Tuning a nanobody against a Pediococcus cold-shock domain

The target was a cold-shock DNA-binding domain protein from Pediococcus. The site was a face of beta strands bearing aromatic side chains, bordered by lysine-containing loops and a short helix.

Target sequence: MGNLETGTVTSFDKTKGYGFIELDNGEKAFVHYSAVQSDDFKTLDENEVVQLMVAEGPKGLVAVKVFRKGEQD

Starting nanobody: QVQLQESGGGSVQPGGSLTLSCAASGYIDDIIAMGWFRQAPGKENEGVAAIFLVNGVTTYADSVKGRFTISRDNAKDTVYLRMNSLKPEDTAIYYCASLDIDLELESERIYWGQGTQVTVSS

Structure prediction before any mutation:
């Protein structure tokens, strides 16, 4: 399994379906709702702490899998 | 700056097919997604389809699912919208769009093509 990082959602536009996450190491990543690993509802909330896998894109990090905490909403 | 050039629009009969192309040039290394929007007369701009370049994920408006397919040339800065089973309701100006982002500012910029007309009528 790849390395999981921890980060905080700094913004997420629910209408457009994308936003940004700041990793604990200070780096920022772009996130699209499709990266959210959920059975139902693919969304994120501002200030939510998540675990994620990232990939290096041309503009920097992009979240490729995002795991929300099960008990947090 | 990113330039987007659309092609492939035209007139077809109901049930027909068209494939739109959008070629990106210029400052293209910063693009994270490309897609298609459309605007019919008297209606708001509507997202049609998008593809995210890092993971290949595609999204579609409900009104076009099963009929339209967005794809990307692996080696090119070109996306395609294959439109099958066209209906009069699909008549619109179709715009290619690209999404560029700035991670430090947490901001986005959208570049738009000039639009290409698709007309579906008997």
């Amino acid at each position: 399994m790849g390395n999981l990082e921890t980060g905080t959602v700094t913004s997420f536009d629910k209408t457009k379906g994308y936003g940004f996450i700041e990793l604990d190491n200070g780096e920022k990543a772009f996130v699209h709702y499709s990266a959210v690993q959920s059975d139902d509802f693919k969304t994120l909330d501002e200030n939510e702490v998540v675990q994620l896998m990232v990939a290096e894109g041309p503009k920097g990090l992009v979240a490729v899998k995002v795991f929300r905490k099960g008990e947090q909403d | 700056q990113v330039q987007l050039q659309e092609s492939g629009g035209g007139s077809v009969q109901p049930g027909g097919s068209l494939t739109l192309s959008c070629a990106a040039s210029g400052y293209i290394d910063d693009i994270i997604a490309m897609g298609w929007f459309r605007q019919a007369p008297g209606k708001e701009n509507e997202g049609v389809a998008a593809i995210f370049l890092v993971n290949g994920v595609t999204t579609y408006a409900d009104s076009v699912k099963g009929r339209f397919t967005i794809s990307r040339d692996n080696a090119k800065d070109t996306v395609y919208l294959r439109m099958n089973s066209l209906k009069p309701e699909d008549t619109a100006i179709y715009y290619c769009a690209s999404l560029d982002i700035d991670l430090e500012l947490e901001s986005e910029r959208i570049y738009w093509g000039q639009g290409t007309q698709v007309t579906v009528s008997s």

All structures and binding effects here were predicted by computer rather than measured in a lab. Each design changed the best nanobody so far, called the parent, in its binding loops, CDR1 to CDR3. Numbering runs sequentially along each chain, not by an antibody scheme.

The first design combined V57I in CDR2 with D100Y in CDR3. The starting nanobody had no reliable placement on the target, so the old contacts were unknown. With these swapped in, it ended up a weaker predicted binder. The variant could not be placed either, leaving the drop unexplained.

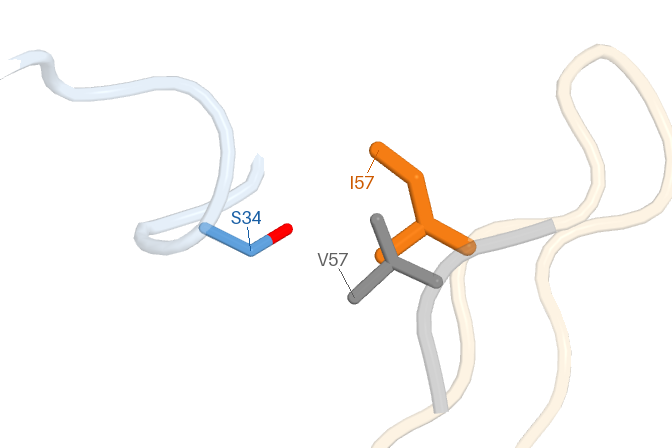
V57I near target S34, with the old side chain gray, the new one orange and target residues blue. The close-ups each come from a single predicted structure, whose polar contacts are dashed; the text counts only contacts that most of the models share.

Next came D29N in CDR1 and L99P in CDR3, again with no known contacts. Binding was expected to decrease relative to the parent. Proline restricts a loop's backbone, but no trustworthy structure tied the loss to either change.

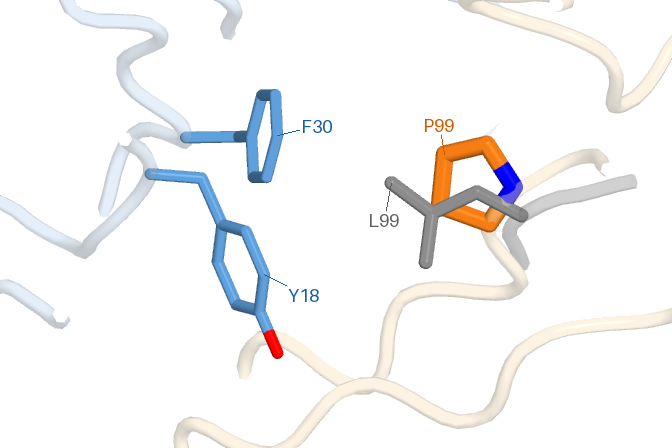
L99P with target Y18 and F30.

Binding was then evaluated for D100E and L103F, a longer acid and a new aromatic ring in CDR3, which together made little predicted difference. The binding position remained uncertain, and the starting sequence stayed the parent.

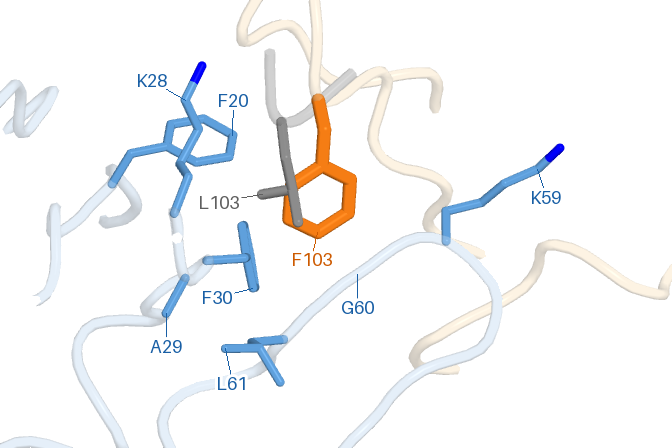
L103F with target F20, K28, F30 and K59.

The next design paired F52W in CDR2 with E108D in CDR3, and in the model it appeared to enhance binding. The nanobody now had a credible placement. W52 lay against target Y18, F30 and H32, hydrogen bonding to the histidine. D108 formed a salt bridge with target K16 and both touched and hydrogen bonded to target Y18. A broad ring among aromatics and an acid beside a lysine both made chemical sense, though their contributions could not be separated. Both were kept.

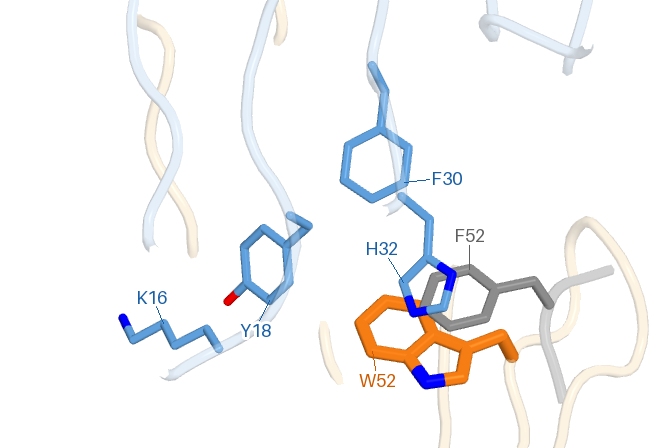
F52W with target K16, Y18, F30 and H32.

I101Y replaced a CDR3 isoleucine that rested on target F20, F30 and K59 and made a backbone hydrogen bond to that lysine. The predicted effect was detrimental. The nanobody could no longer be placed reliably, suggesting that tyrosine was too bulky for this spot.

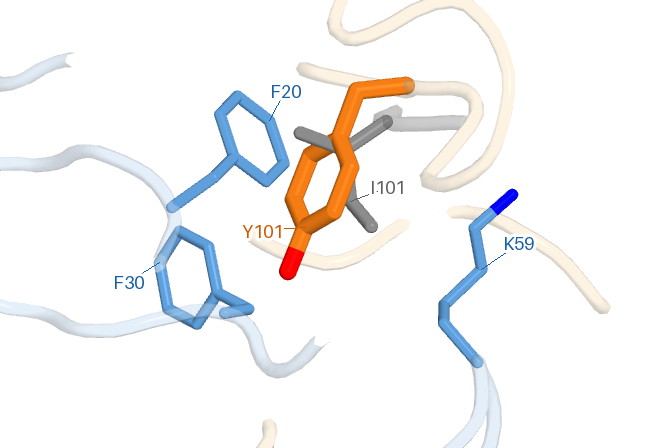
I101Y with target F20, F30 and K59.

I101R changed the same isoleucine, alongside D102G, whose aspartate only grazed target F20. With both swapped in, the nanobody ended up a far weaker predicted binder, with no dependable placement. Arginine may have brought unwelcome positive charge near target K59, and glycine may have loosened the loop.

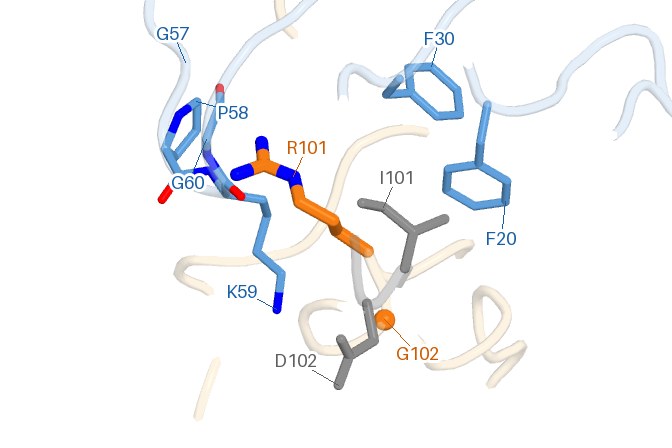
I101R and D102G laid onto the parent's pose, with target F20, F30 and G57 to G60.

I32Y enlarged a CDR1 residue that touched target F30. Binding was expected to stay about level with the parent. Tyrosine kept that contact, while nanobody V54 reached target F30 and I101 reached target Y18. However, target K59 lost its salt bridge with nanobody D100 and its hydrogen bond with I101. The gains and losses may have cancelled, and the parent stayed as it was.

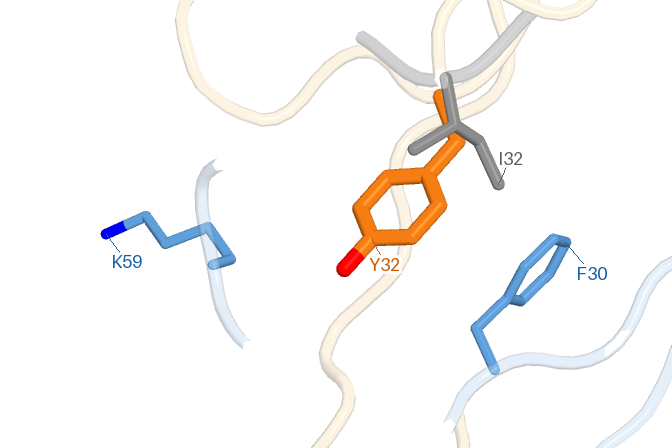
I32Y with target F30 and K59.

Binding was next evaluated for N55I, which replaced a CDR2 asparagine hydrogen bonded to target S34. It helped predicted binding greatly. Isoleucine settled against target H32 and V64, and this nonpolar contact apparently outweighed the lost hydrogen bonds, including those from nanobody W52 to target H32 and from nanobody I101 to target K59. This became the parent.

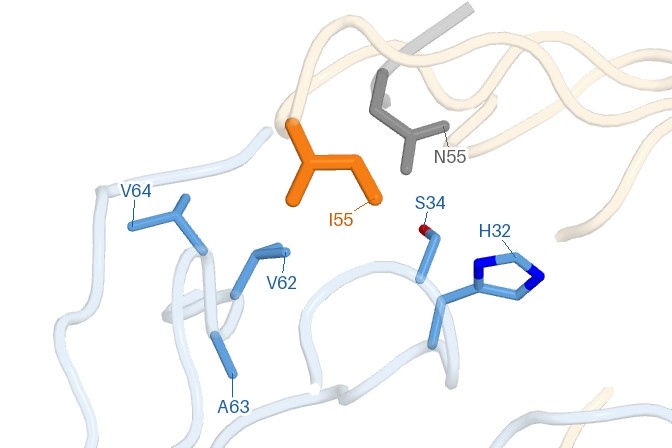
N55I with target H32, S34 and V62 to V64.

I32Y then returned, together with V57T. The old isoleucine touched target F30, and the valine just brushed target S34. The pair appeared to enhance modeled binding, and both were carried forward. Y32 now contacted target F30, P58 and V62 and hydrogen bonded to the backbone of K59, while T57 sat against target S34 and hydrogen bonded to it. Nanobody I55 reached target A35, and I101 traded its packing against target K59 for the earlier backbone bond. Since I32Y alone had been neutral, the gain may have come from threonine, from tyrosine fitting better once I55 was present, or both.

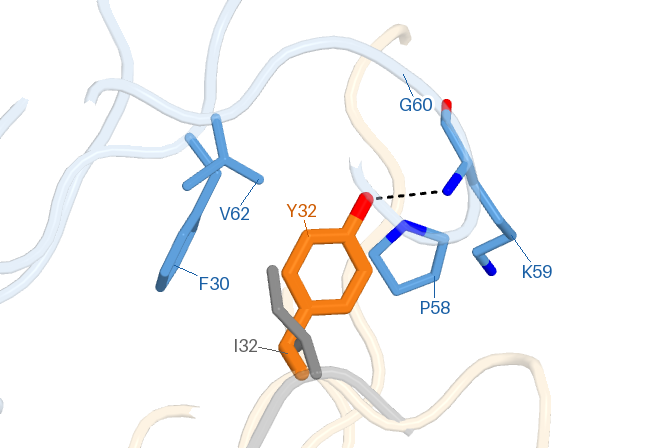
I32Y with target F30, P58, K59, G60 and V62.

Y32F removed the hydroxyl from that tyrosine, while I55N restored asparagine where isoleucine touched target A35 and V64. The predicted effect was strongly detrimental. F32 touched target F30 and K59 without a hydrogen bond, and N55 hardly reached target S34. Despite some new contacts elsewhere, nanobody T57 lost its hydrogen bond and D100 its salt bridge. Undoing N55I probably contributed, though the hydroxyl's share was unknown.

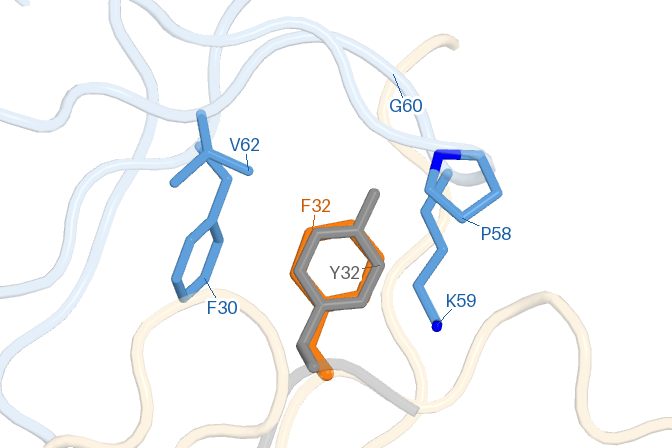
Y32F with target F30, P58, K59, G60 and V62.

I101F and E106I came next in CDR3. The isoleucine lay on target F20 and F30, while the glutamate touched target F20, hydrogen bonded to T10 and S11, and formed a salt bridge with K28. Swapping both left a far weaker predicted binder whose position was uncertain. Isoleucine could not supply those polar bonds, and phenylalanine may have crowded position 101, as suspected for tyrosine.

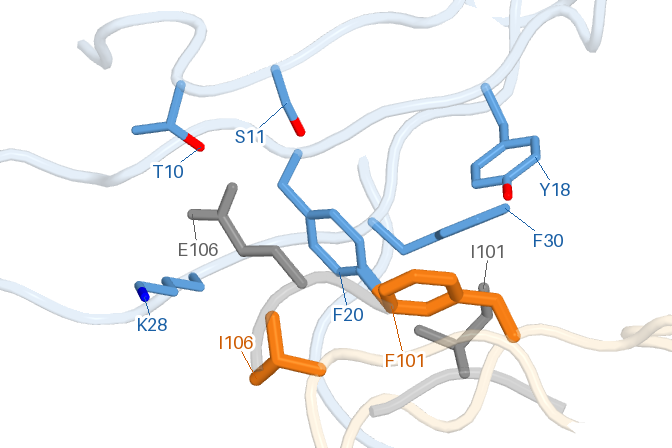
I101F and E106I with target T10, S11, Y18, F20, K28 and F30.

I55L reshaped the side chain against target A35 and V64, and L103W enlarged a CDR3 leucine touching target F20, K28, A29, F30 and G60. Binding was expected to fall sharply relative to the parent. L55 kept the same partners, while W103 gave up target A29 but gained K59 and a backbone hydrogen bond to K28. Elsewhere, nanobody Y32, L99 and E106 lost links to target V62, F30 and T10, respectively. Either new shape may have nudged the interface, but the contacts did not fully explain so large a drop.

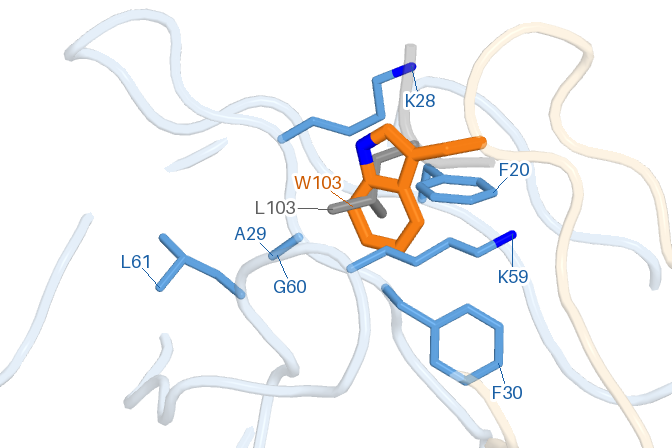
L103W with target F20, K28 to F30 and K59 to L61.

Binding was then evaluated for L103Y alone, replacing that same leucine. It helped predicted binding and was kept. Tyrosine retained all of leucine's partners, added target K59 and L61, made a backbone hydrogen bond to K28, and hydrogen bonded to the backbone of G60 and L61. Nanobody Y32 also gained contact with target K59 and a bond to the G60 backbone. A ring tipped with a hydroxyl seemed suited to covering the strands while reaching the loop.

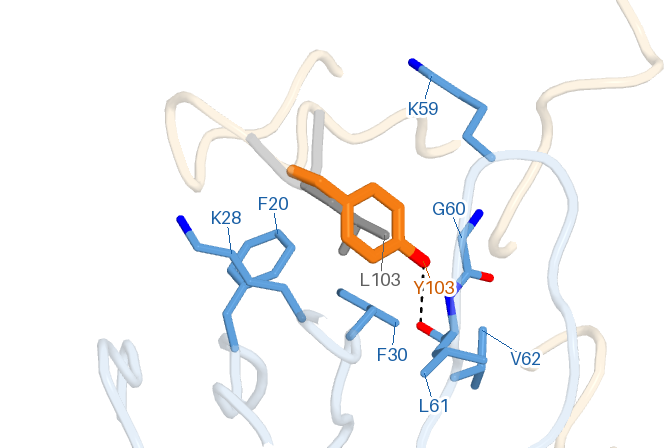
L103Y with target F20, K28, F30 and K59 to V62.

The next design combined D29E, at a residue that skimmed target P58, with I55W, at the contact with target A35 and V64. It appeared to impair modeled binding severely. E29 remained peripheral. W55 spread over target F30, V31, H32 and A35 and hydrogen bonded to the A63 backbone, but left V64. Nanobody Y32 lost its links to target G60 and V62, so the large ring may have made its contacts at its neighbors' expense.

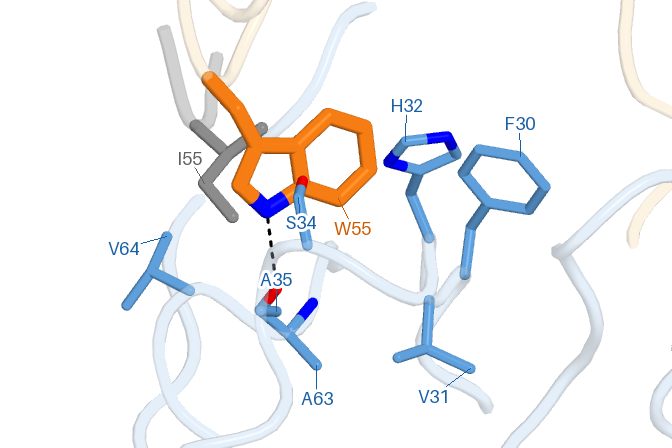
I55W with target F30, V31, H32, A35, A63 and V64.

Y32E replaced the ring spanning target F30 and the loop around K59, while D108Y replaced the acid bonded to target K16 and Y18. The predicted effect was strongly unfavorable, and no reliable placement remained. Losing aromatic packing and a salt bridge together was a plausible cause.

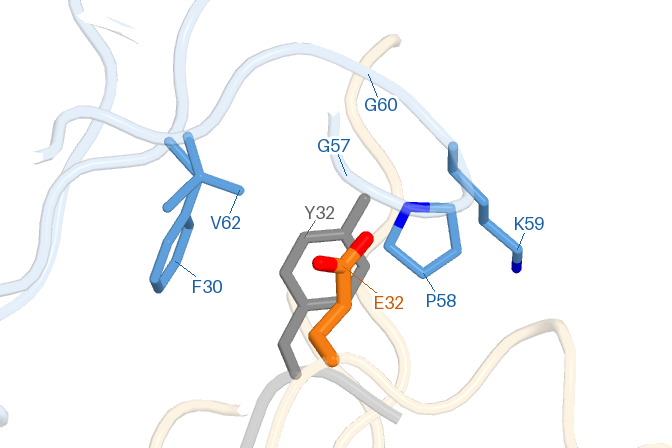
Y32E with target F30, G57 to G60 and V62.

Y32L put leucine in place of the same ring, and T57V removed the hydroxyl beside target S34. With these swapped in, the nanobody ended up a weaker predicted binder. L32 touched only target F30 and P58, V57 scarcely met target S34, and nanobody I55 shifted from target A35 to H32. Neither new side chain could hydrogen bond, which likely explained the decline.

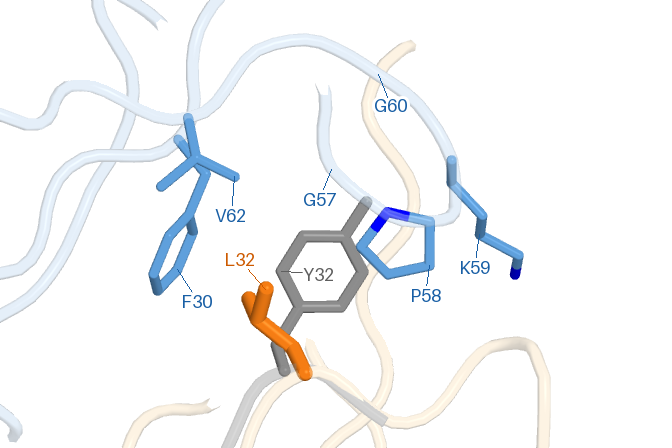
Y32L with target F30, G57 to G60 and V62.

The best design overall was the one that added L103Y to I32Y, F52W, N55I, V57T and E108D. It was predicted to bind far better than the start, with a confidently modeled interface.

Final nanobody: QVQLQESGGGSVQPGGSLTLSCAASGYIDDIYAMGWFRQAPGKENEGVAAIWLVIGTTTYADSVKGRFTISRDNAKDTVYLRMNSLKPEDTAIYYCASLDIDYELESDRIYWGQGTQVTVSS

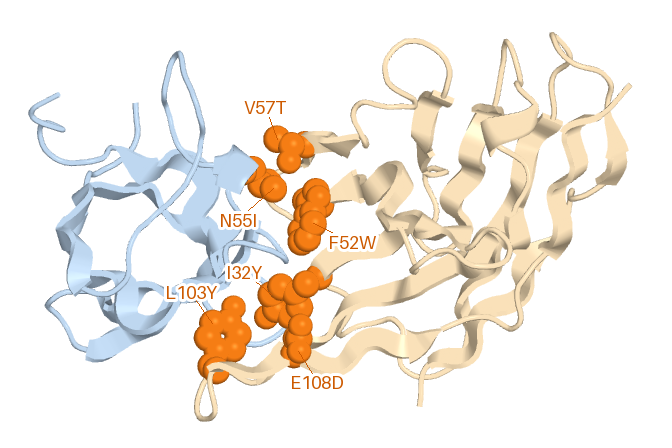
The final complex, with the target pale blue, the nanobody pale orange and side chains that differ from the start as orange spheres.

The predictions favored a binder that covered target Y18, F20 and F30 with aromatic and nonpolar side chains, chiefly W52, I101 and Y103. Tyrosines at binder positions 32 and 103 combined that packing with hydrogen bonds to the target backbone from K59 to L61. Binder position 55 favored isoleucine against target A35 and V64, with a small hydroxyl-bearing residue at 57 beside target S34. Around this core, the binder's acids D100, E106 and D108 met target K59, K28 and K16, respectively.

The predictions disfavored larger side chains at binder position 101, asparagine, leucine or tryptophan at 55, tryptophan at 103, and removal of the hydroxyls at 32 and 57 or the acids at 106 and 108. Most of those warnings came from paired changes, so they were less certain than the individually modeled preferences for I55, I101 and Y103.